Q: The target is a DUF2007 domain-containing protein from Verrucomicrobiota: MKLFYTGPAVNAEMLLMMLEKHGIVGTQEFVDPSLPDDGDLNRETKVLVPEKEYERAHQLFYGEKEGEL

The starting nanobody is: EVQLVESGGGLVQPGGSLTLSCAASGSYHDYWRKAWYRQAPGKKRELVAGIFEGSHSNYMDSVKGRFTISRDNAKNSVYLQMNSLRAEDTAVYYCAANSFLYRVHENYWGQGTLVTVSS

Here is the predicted structure of the unmutated complex.
Amino acid sequence: MKLFYTGPAVNAEMLLMMLEKHGIVGTQEFVDPSLPDDGDLNRETKVLVPEKEYERAHQLFYGEKEGEL
Amino acid sequence: EVQLVESGGGLVQPGGSLTLSCAASGSYHDYWRKAWYRQAPGKKRELVAGIFEGSHSNYMDSVKGRFTISRDNAKNSVYLQMNSLRAEDTAVYYCAANSFLYRVHENYWGQGTLVTVSS
């Protein structure tokens, strides 16, 4: 698994749902796992993808013109 | 600035249907990713459905085949068609919009619309 994205949990969840639609099974974990999971959509979250899927995931995520952020 | 206004919630019997609507203000919303979240009493908010670039969509497992997300970019609106409603679908439903997935902690959502599924 390779780190693909770090950001708010709401963005991480949407990213995972997009990747799943395209057959990429990612995972998420909190940046600080010692904090309780209270459903805070702004909580800093990592998305990881399989290393072999990284380039394809990047193409799907970066397909928008302003995808460089 | 973005404002989201949800409508279409209400009381419905199990097996019934509702259509939720979400109107967004602003001229460039079609490149934002949009979603419906819900929060039931005593539970965390959960992502129900998302609609992405190219009108690709996906759903949480428990609503697949029953709910359909759609959008009308000319009206800056997104919809959630809810069929075969169950008591477990009772929640406040929020329309959400995200600008980008990179370094953004800013998200927009409305005040929510209540859906109650009760016999």

A: All structures and outcomes discussed here are computed predictions, not laboratory measurements.

Q: Numbering each chain sequentially, what does S55V do in the binder's CDR2?

A: It ranks worse than the start. Ser55 has no lasting contact with the target, yet the valine variant cannot be placed reliably. No lost contact at this position explains the result.

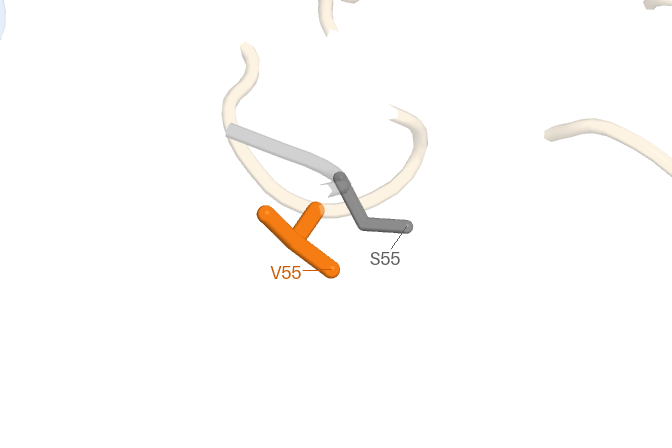
S55V, with the old side chain gray and the new one orange; target residues, blue in other close-ups, are too distant to appear. Throughout, dashed lines are the polar contacts of just the one model drawn; some don't hold up in repeat predictions, and the text doesn't count them.

Q: What about E106F in CDR3?

A: Predicted affinity falls. Glu106 also lacks a consistent partner on the target, and with phenylalanine the binding arrangement becomes uncertain. Replacing a charge with a bulky ring might disturb the loop, but that is conjecture.

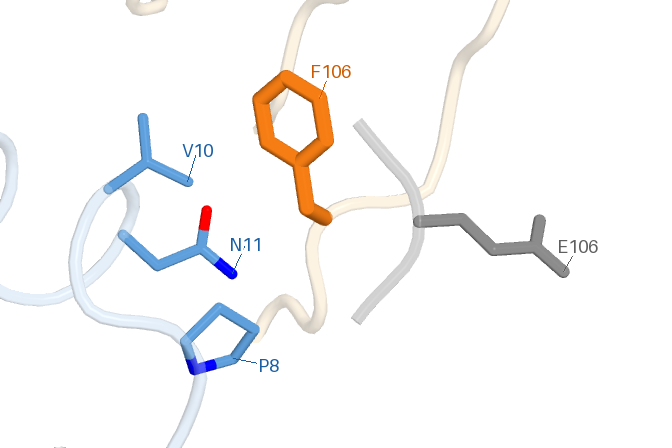
E106F beside target residues Pro8, Val10 and Asn11.

Q: And L101S, in the same loop?

A: It is predicted to be harmless, with no advantage. Leu101 only grazes target Leu69, and serine only grazes target Tyr62, so the leucine seems to contribute little. Contacts appear elsewhere, including binder Arg33 against target Phe61, but the start remains the running best.

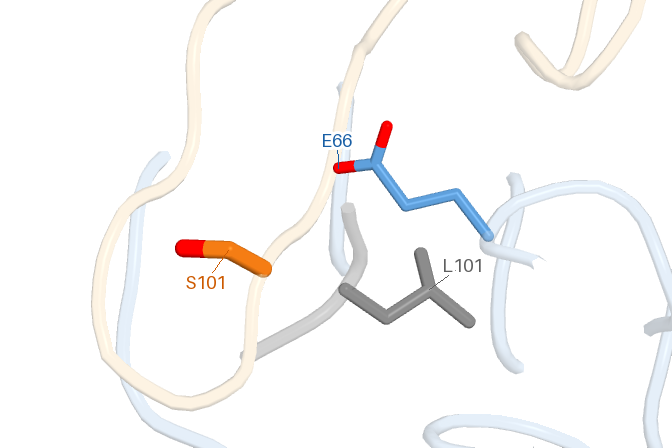
L101S near target Glu66, with the old binder superimposed on the new pose.

Q: How does H56S fare in CDR2?

A: Predicted affinity holds about level, and the substitution is not kept. His56 rests against target His22, whereas the smaller serine just brushes Lys21 and His22. That histidine pairing appears dispensable.

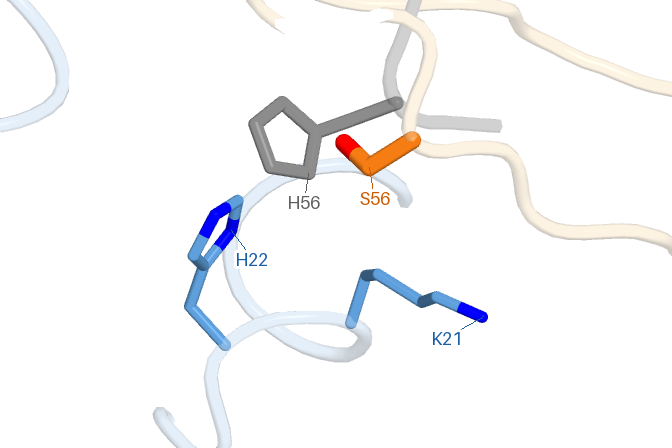
H56S with target Lys21 and His22.

Q: What happens with F52I?

A: This variant is expected to be a weaker binder. Phe52 in CDR2 lies against Met17 and Met18 on a target helix, and isoleucine leaves no dependable binding arrangement. Methionines fit well against aromatic faces, which a shorter, branched side chain may be unable to replace.

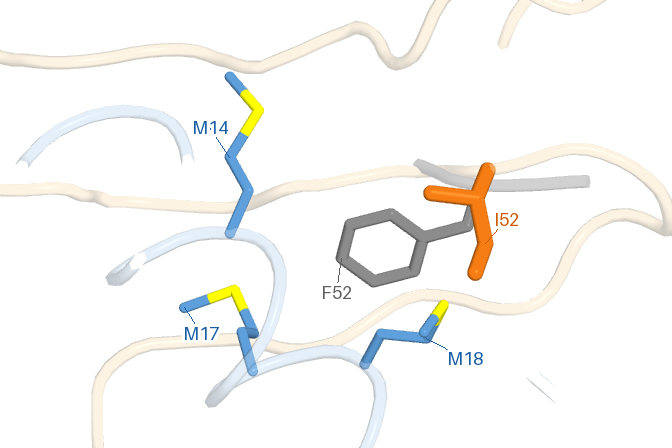
F52I overlaid on the earlier pose, with target Met14, Met17 and Met18.

Q: And N58E, further along CDR2?

A: It is predicted to be harmful. Asn58 hydrogen-bonds to the target's Met17 backbone and to Glu20, while nestling against Met17 and Lys21. The glutamate variant has no clear placement. Its side chain cannot ordinarily donate a hydrogen bond and would bring negative charge near Glu20, and either could matter.

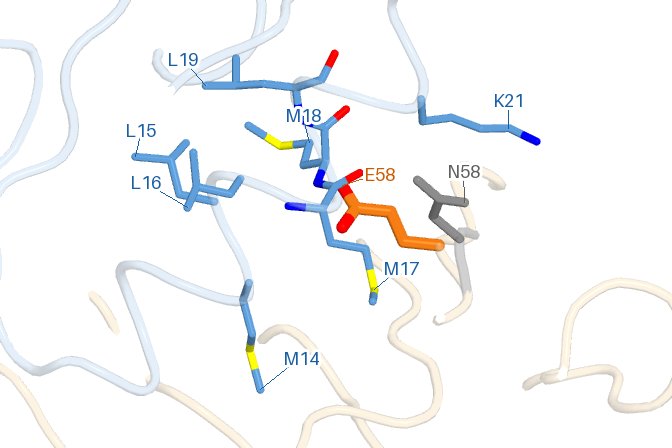
N58E overlaid on the earlier pose, with target residues including Met17, Met18 and Lys21.

Q: What does R33S do in CDR1?

A: The variant ranks worse, so the start is still the running best. Arg33 leans on target Met14, and with serine the complex is poorly defined. Arginine's long chain may supply a packing surface that serine lacks.

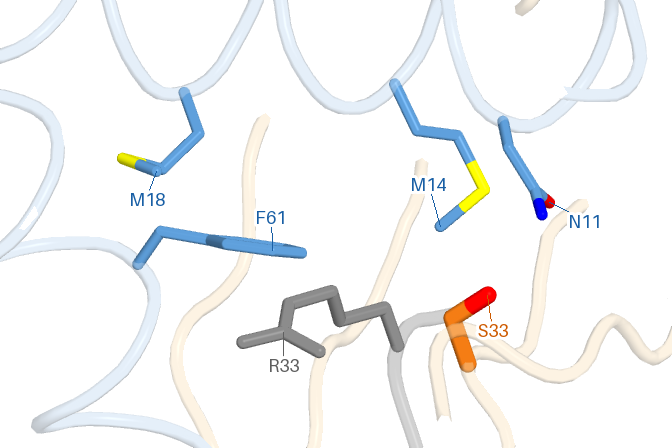
R33S with target Asn11, Met14, Met18 and Phe61.

Q: How about N98M in CDR3?

A: Predicted affinity rises, and this becomes the running best. Asn98 touches only target Met14, while methionine also reaches Val10 and Asn11. A nonpolar side chain plausibly suits this largely hydrophobic patch. Hydrogen bonds also form from binder Tyr37 to target Glu13, and from the binder's Ser99 backbone and Asn107 to target Asn11.

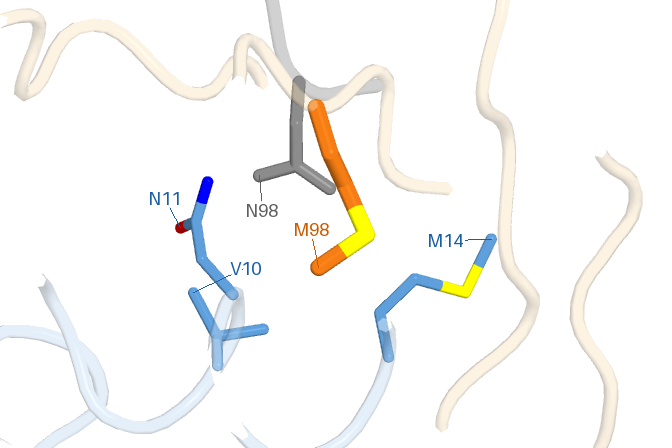
N98M with target Val10, Asn11 and Met14.

Q: With N98M in place, what does F100Y do?

A: It ranks about the same and is not carried forward. Phe100 in CDR3 sits among target Tyr5, Asn11, Met14 and Leu15, whereas tyrosine merely skims Phe61. Binder Tyr102 picks up target Leu69, which might compensate, but the contacts do not clearly explain why so much lost packing costs so little.

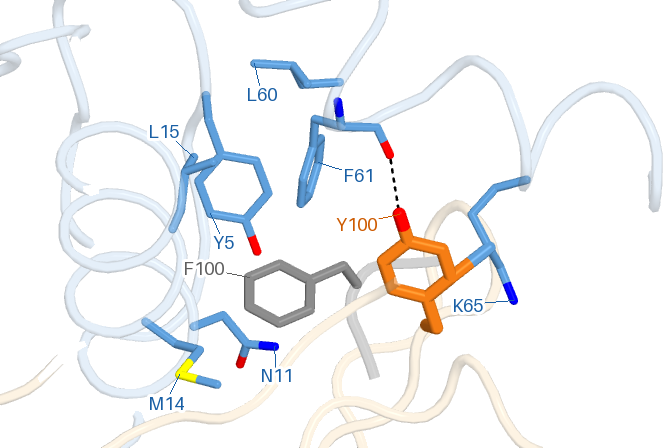
F100Y with target residues including Tyr5, Asn11, Met14, Leu15 and Phe61.

Q: What if position 98 changes again, with M98I?

A: That ranks better and becomes the running best. Isoleucine meets the same target residues as methionine: Val10, Asn11 and Met14. Its stiffer, branched shape may fit them more economically. Other contacts shift too: binder Lys64 gains a salt bridge to target Glu20, while binder Tyr37 loses its hydrogen bond to the target's Val10 backbone, so the cause need not be purely local.

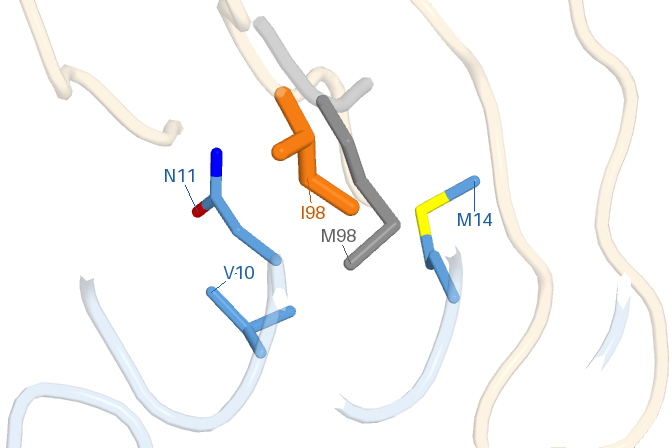
M98I with target Val10, Asn11 and Met14.

Q: And F100M on that background?

A: A weaker binder is expected. Here Phe100 contacts target Tyr5, Asn11 and Leu69, while methionine contacts Asn11, Leu15 and Phe61. Binder Arg33 also loses its hydrogen bond to the target's Leu69 backbone. Hydrophobicity alone seems insufficient at position 100, and the ring's shape may matter.

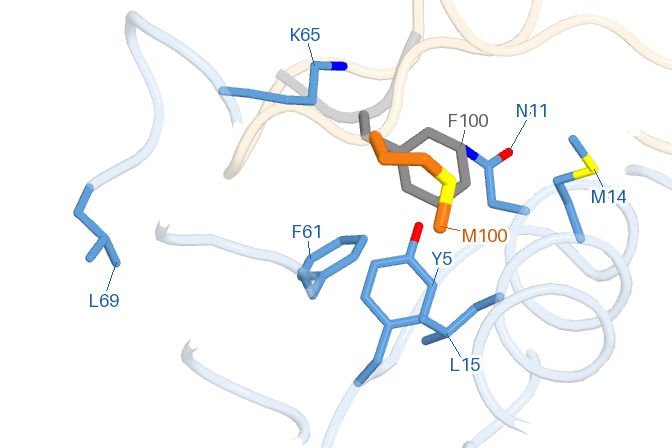
F100M with target residues including Tyr5, Asn11, Leu15, Phe61 and Leu69.

Q: What comes of H105S in CDR3?

A: It is predicted to be helpful and joins Ile98 in the running best. His105 lies against target Pro8, whereas serine has no persistent partner. Elsewhere, binder Arg45, Phe52 and Phe100 gain contact with target Leu41, Lys21 and Met14, respectively, though some other packing on Met14 and Met18 disappears. The smaller residue may let the binder settle more favorably.

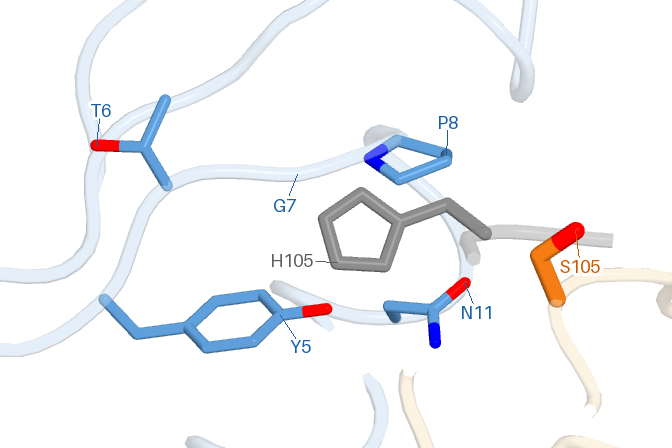
H105S with target Tyr5, Thr6, Gly7, Pro8 and Asn11.

Q: How does F100Y fare now, alongside Ile98 and Ser105?

A: Predicted affinity falls sharply. Phe100 is now surrounded by target Tyr5, Asn11, Met14, Leu15, Met18 and Phe61. Tyrosine holds on to none of them, and the binder shifts position. Its hydroxyl may be hard to accommodate in this mostly nonpolar pocket. Since the same substitution is neutral with Met98 and His105, the running best may depend more on filling the pocket.

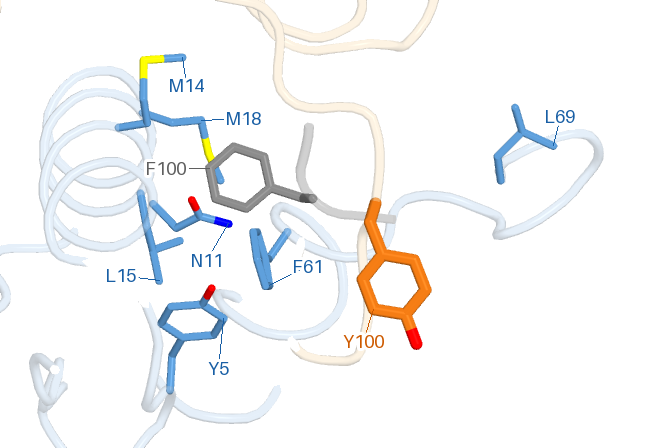
F100Y with target residues including Tyr5, Met14, Leu15, Met18 and Phe61.

Q: What about S57W in CDR2?

A: It ranks far worse. Serine and tryptophan both make a backbone hydrogen bond with target Lys21, so the local contact does not explain the drop. Binder Phe52 trades target Lys21 for Met17, and binder Phe100 loses target Met18, suggesting that the bulky ring may alter how the binder sits.

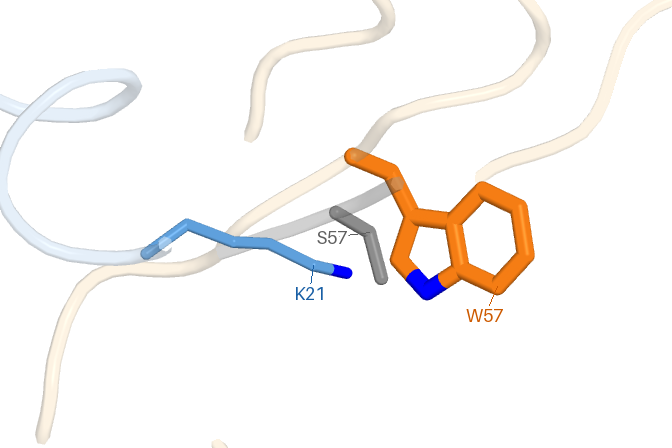
S57W beside target Lys21.

Q: And N58T?

A: This is predicted to be very harmful. Asn58 still links the target's Met17 backbone and Glu20, and the threonine variant has no trustworthy placement. Threonine is polar, but its short, branched side chain probably cannot reproduce the amide's reach and geometry.

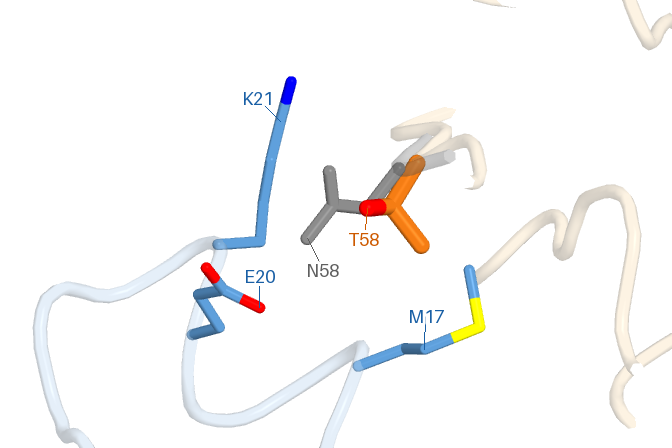
N58T with target Met17, Glu20 and Lys21.

Q: What does N58I do?

A: It is expected to give a much weaker binder. Isoleucine lies against target Met14, Met17 and Met18, but the hydrogen bonds to Met17 and Glu20 are gone. Together with the glutamate and threonine variants, this suggests that the site needs asparagine's particular bonding pattern, which nonpolar packing does not replace.

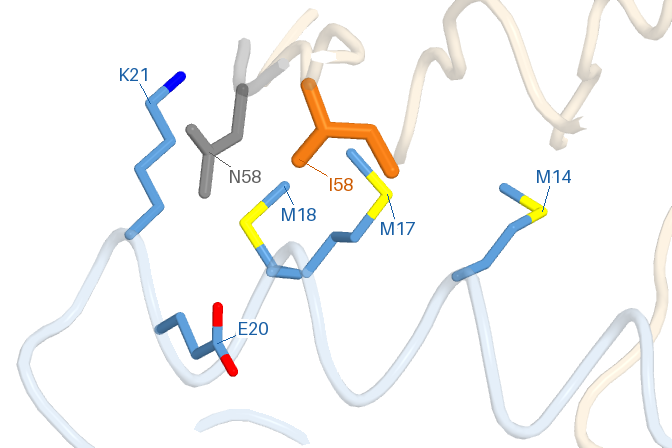
N58I with target Met14, Met17, Met18, Glu20 and Lys21.

Q: Which design is best overall?

A: The one carrying N98I+H105S, with position 98 reached by way of methionine. It ranks far better than the start, and its interface is predicted with moderate confidence.

Its sequence is: EVQLVESGGGLVQPGGSLTLSCAASGSYHDYWRKAWYRQAPGKKRELVAGIFEGSHSNYMDSVKGRFTISRDNAKNSVYLQMNSLRAEDTAVYYCAAISFLYRVSENYWGQGTLVTVSS

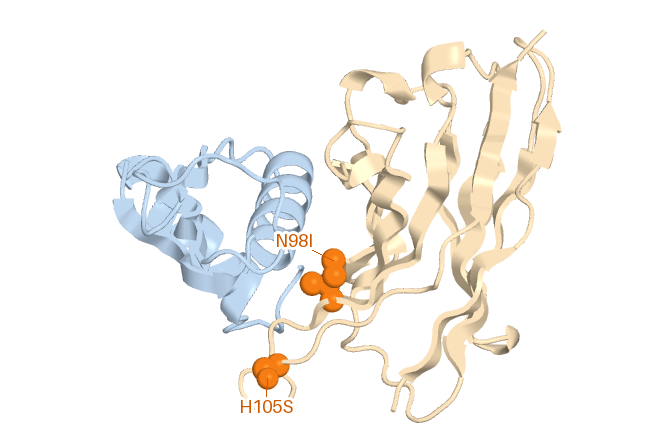
The final complex, with the target pale blue, the binder pale orange and the N98I+H105S side chains as orange spheres.

Q: What does this target want from a binder?

A: The predictions favor nonpolar cover for the target's helical surface around Val10, Met14, Met17 and Met18. On the binder, that means isoleucine at 98, phenylalanines at 52 and 100, and a long side chain such as arginine at 33. Framework Tyr37, Leu47 and Trp109 extend the packing, and Lys44 forms a salt bridge with target Asp37, although no variant tests those positions.

They also favor well-placed hydrogen bonds, notably from binder Asn58 to the target's Met17 backbone and Glu20, with CDR3 engaging target Asn11. At binder position 105, a small serine is preferred to histidine.

The predictions argue against replacing Asn58 or either phenylalanine, shortening Arg33, or putting larger hydrophobic residues at binder positions 55, 57 and 106. They also suggest rechecking a seemingly harmless substitution once the surrounding loop changes.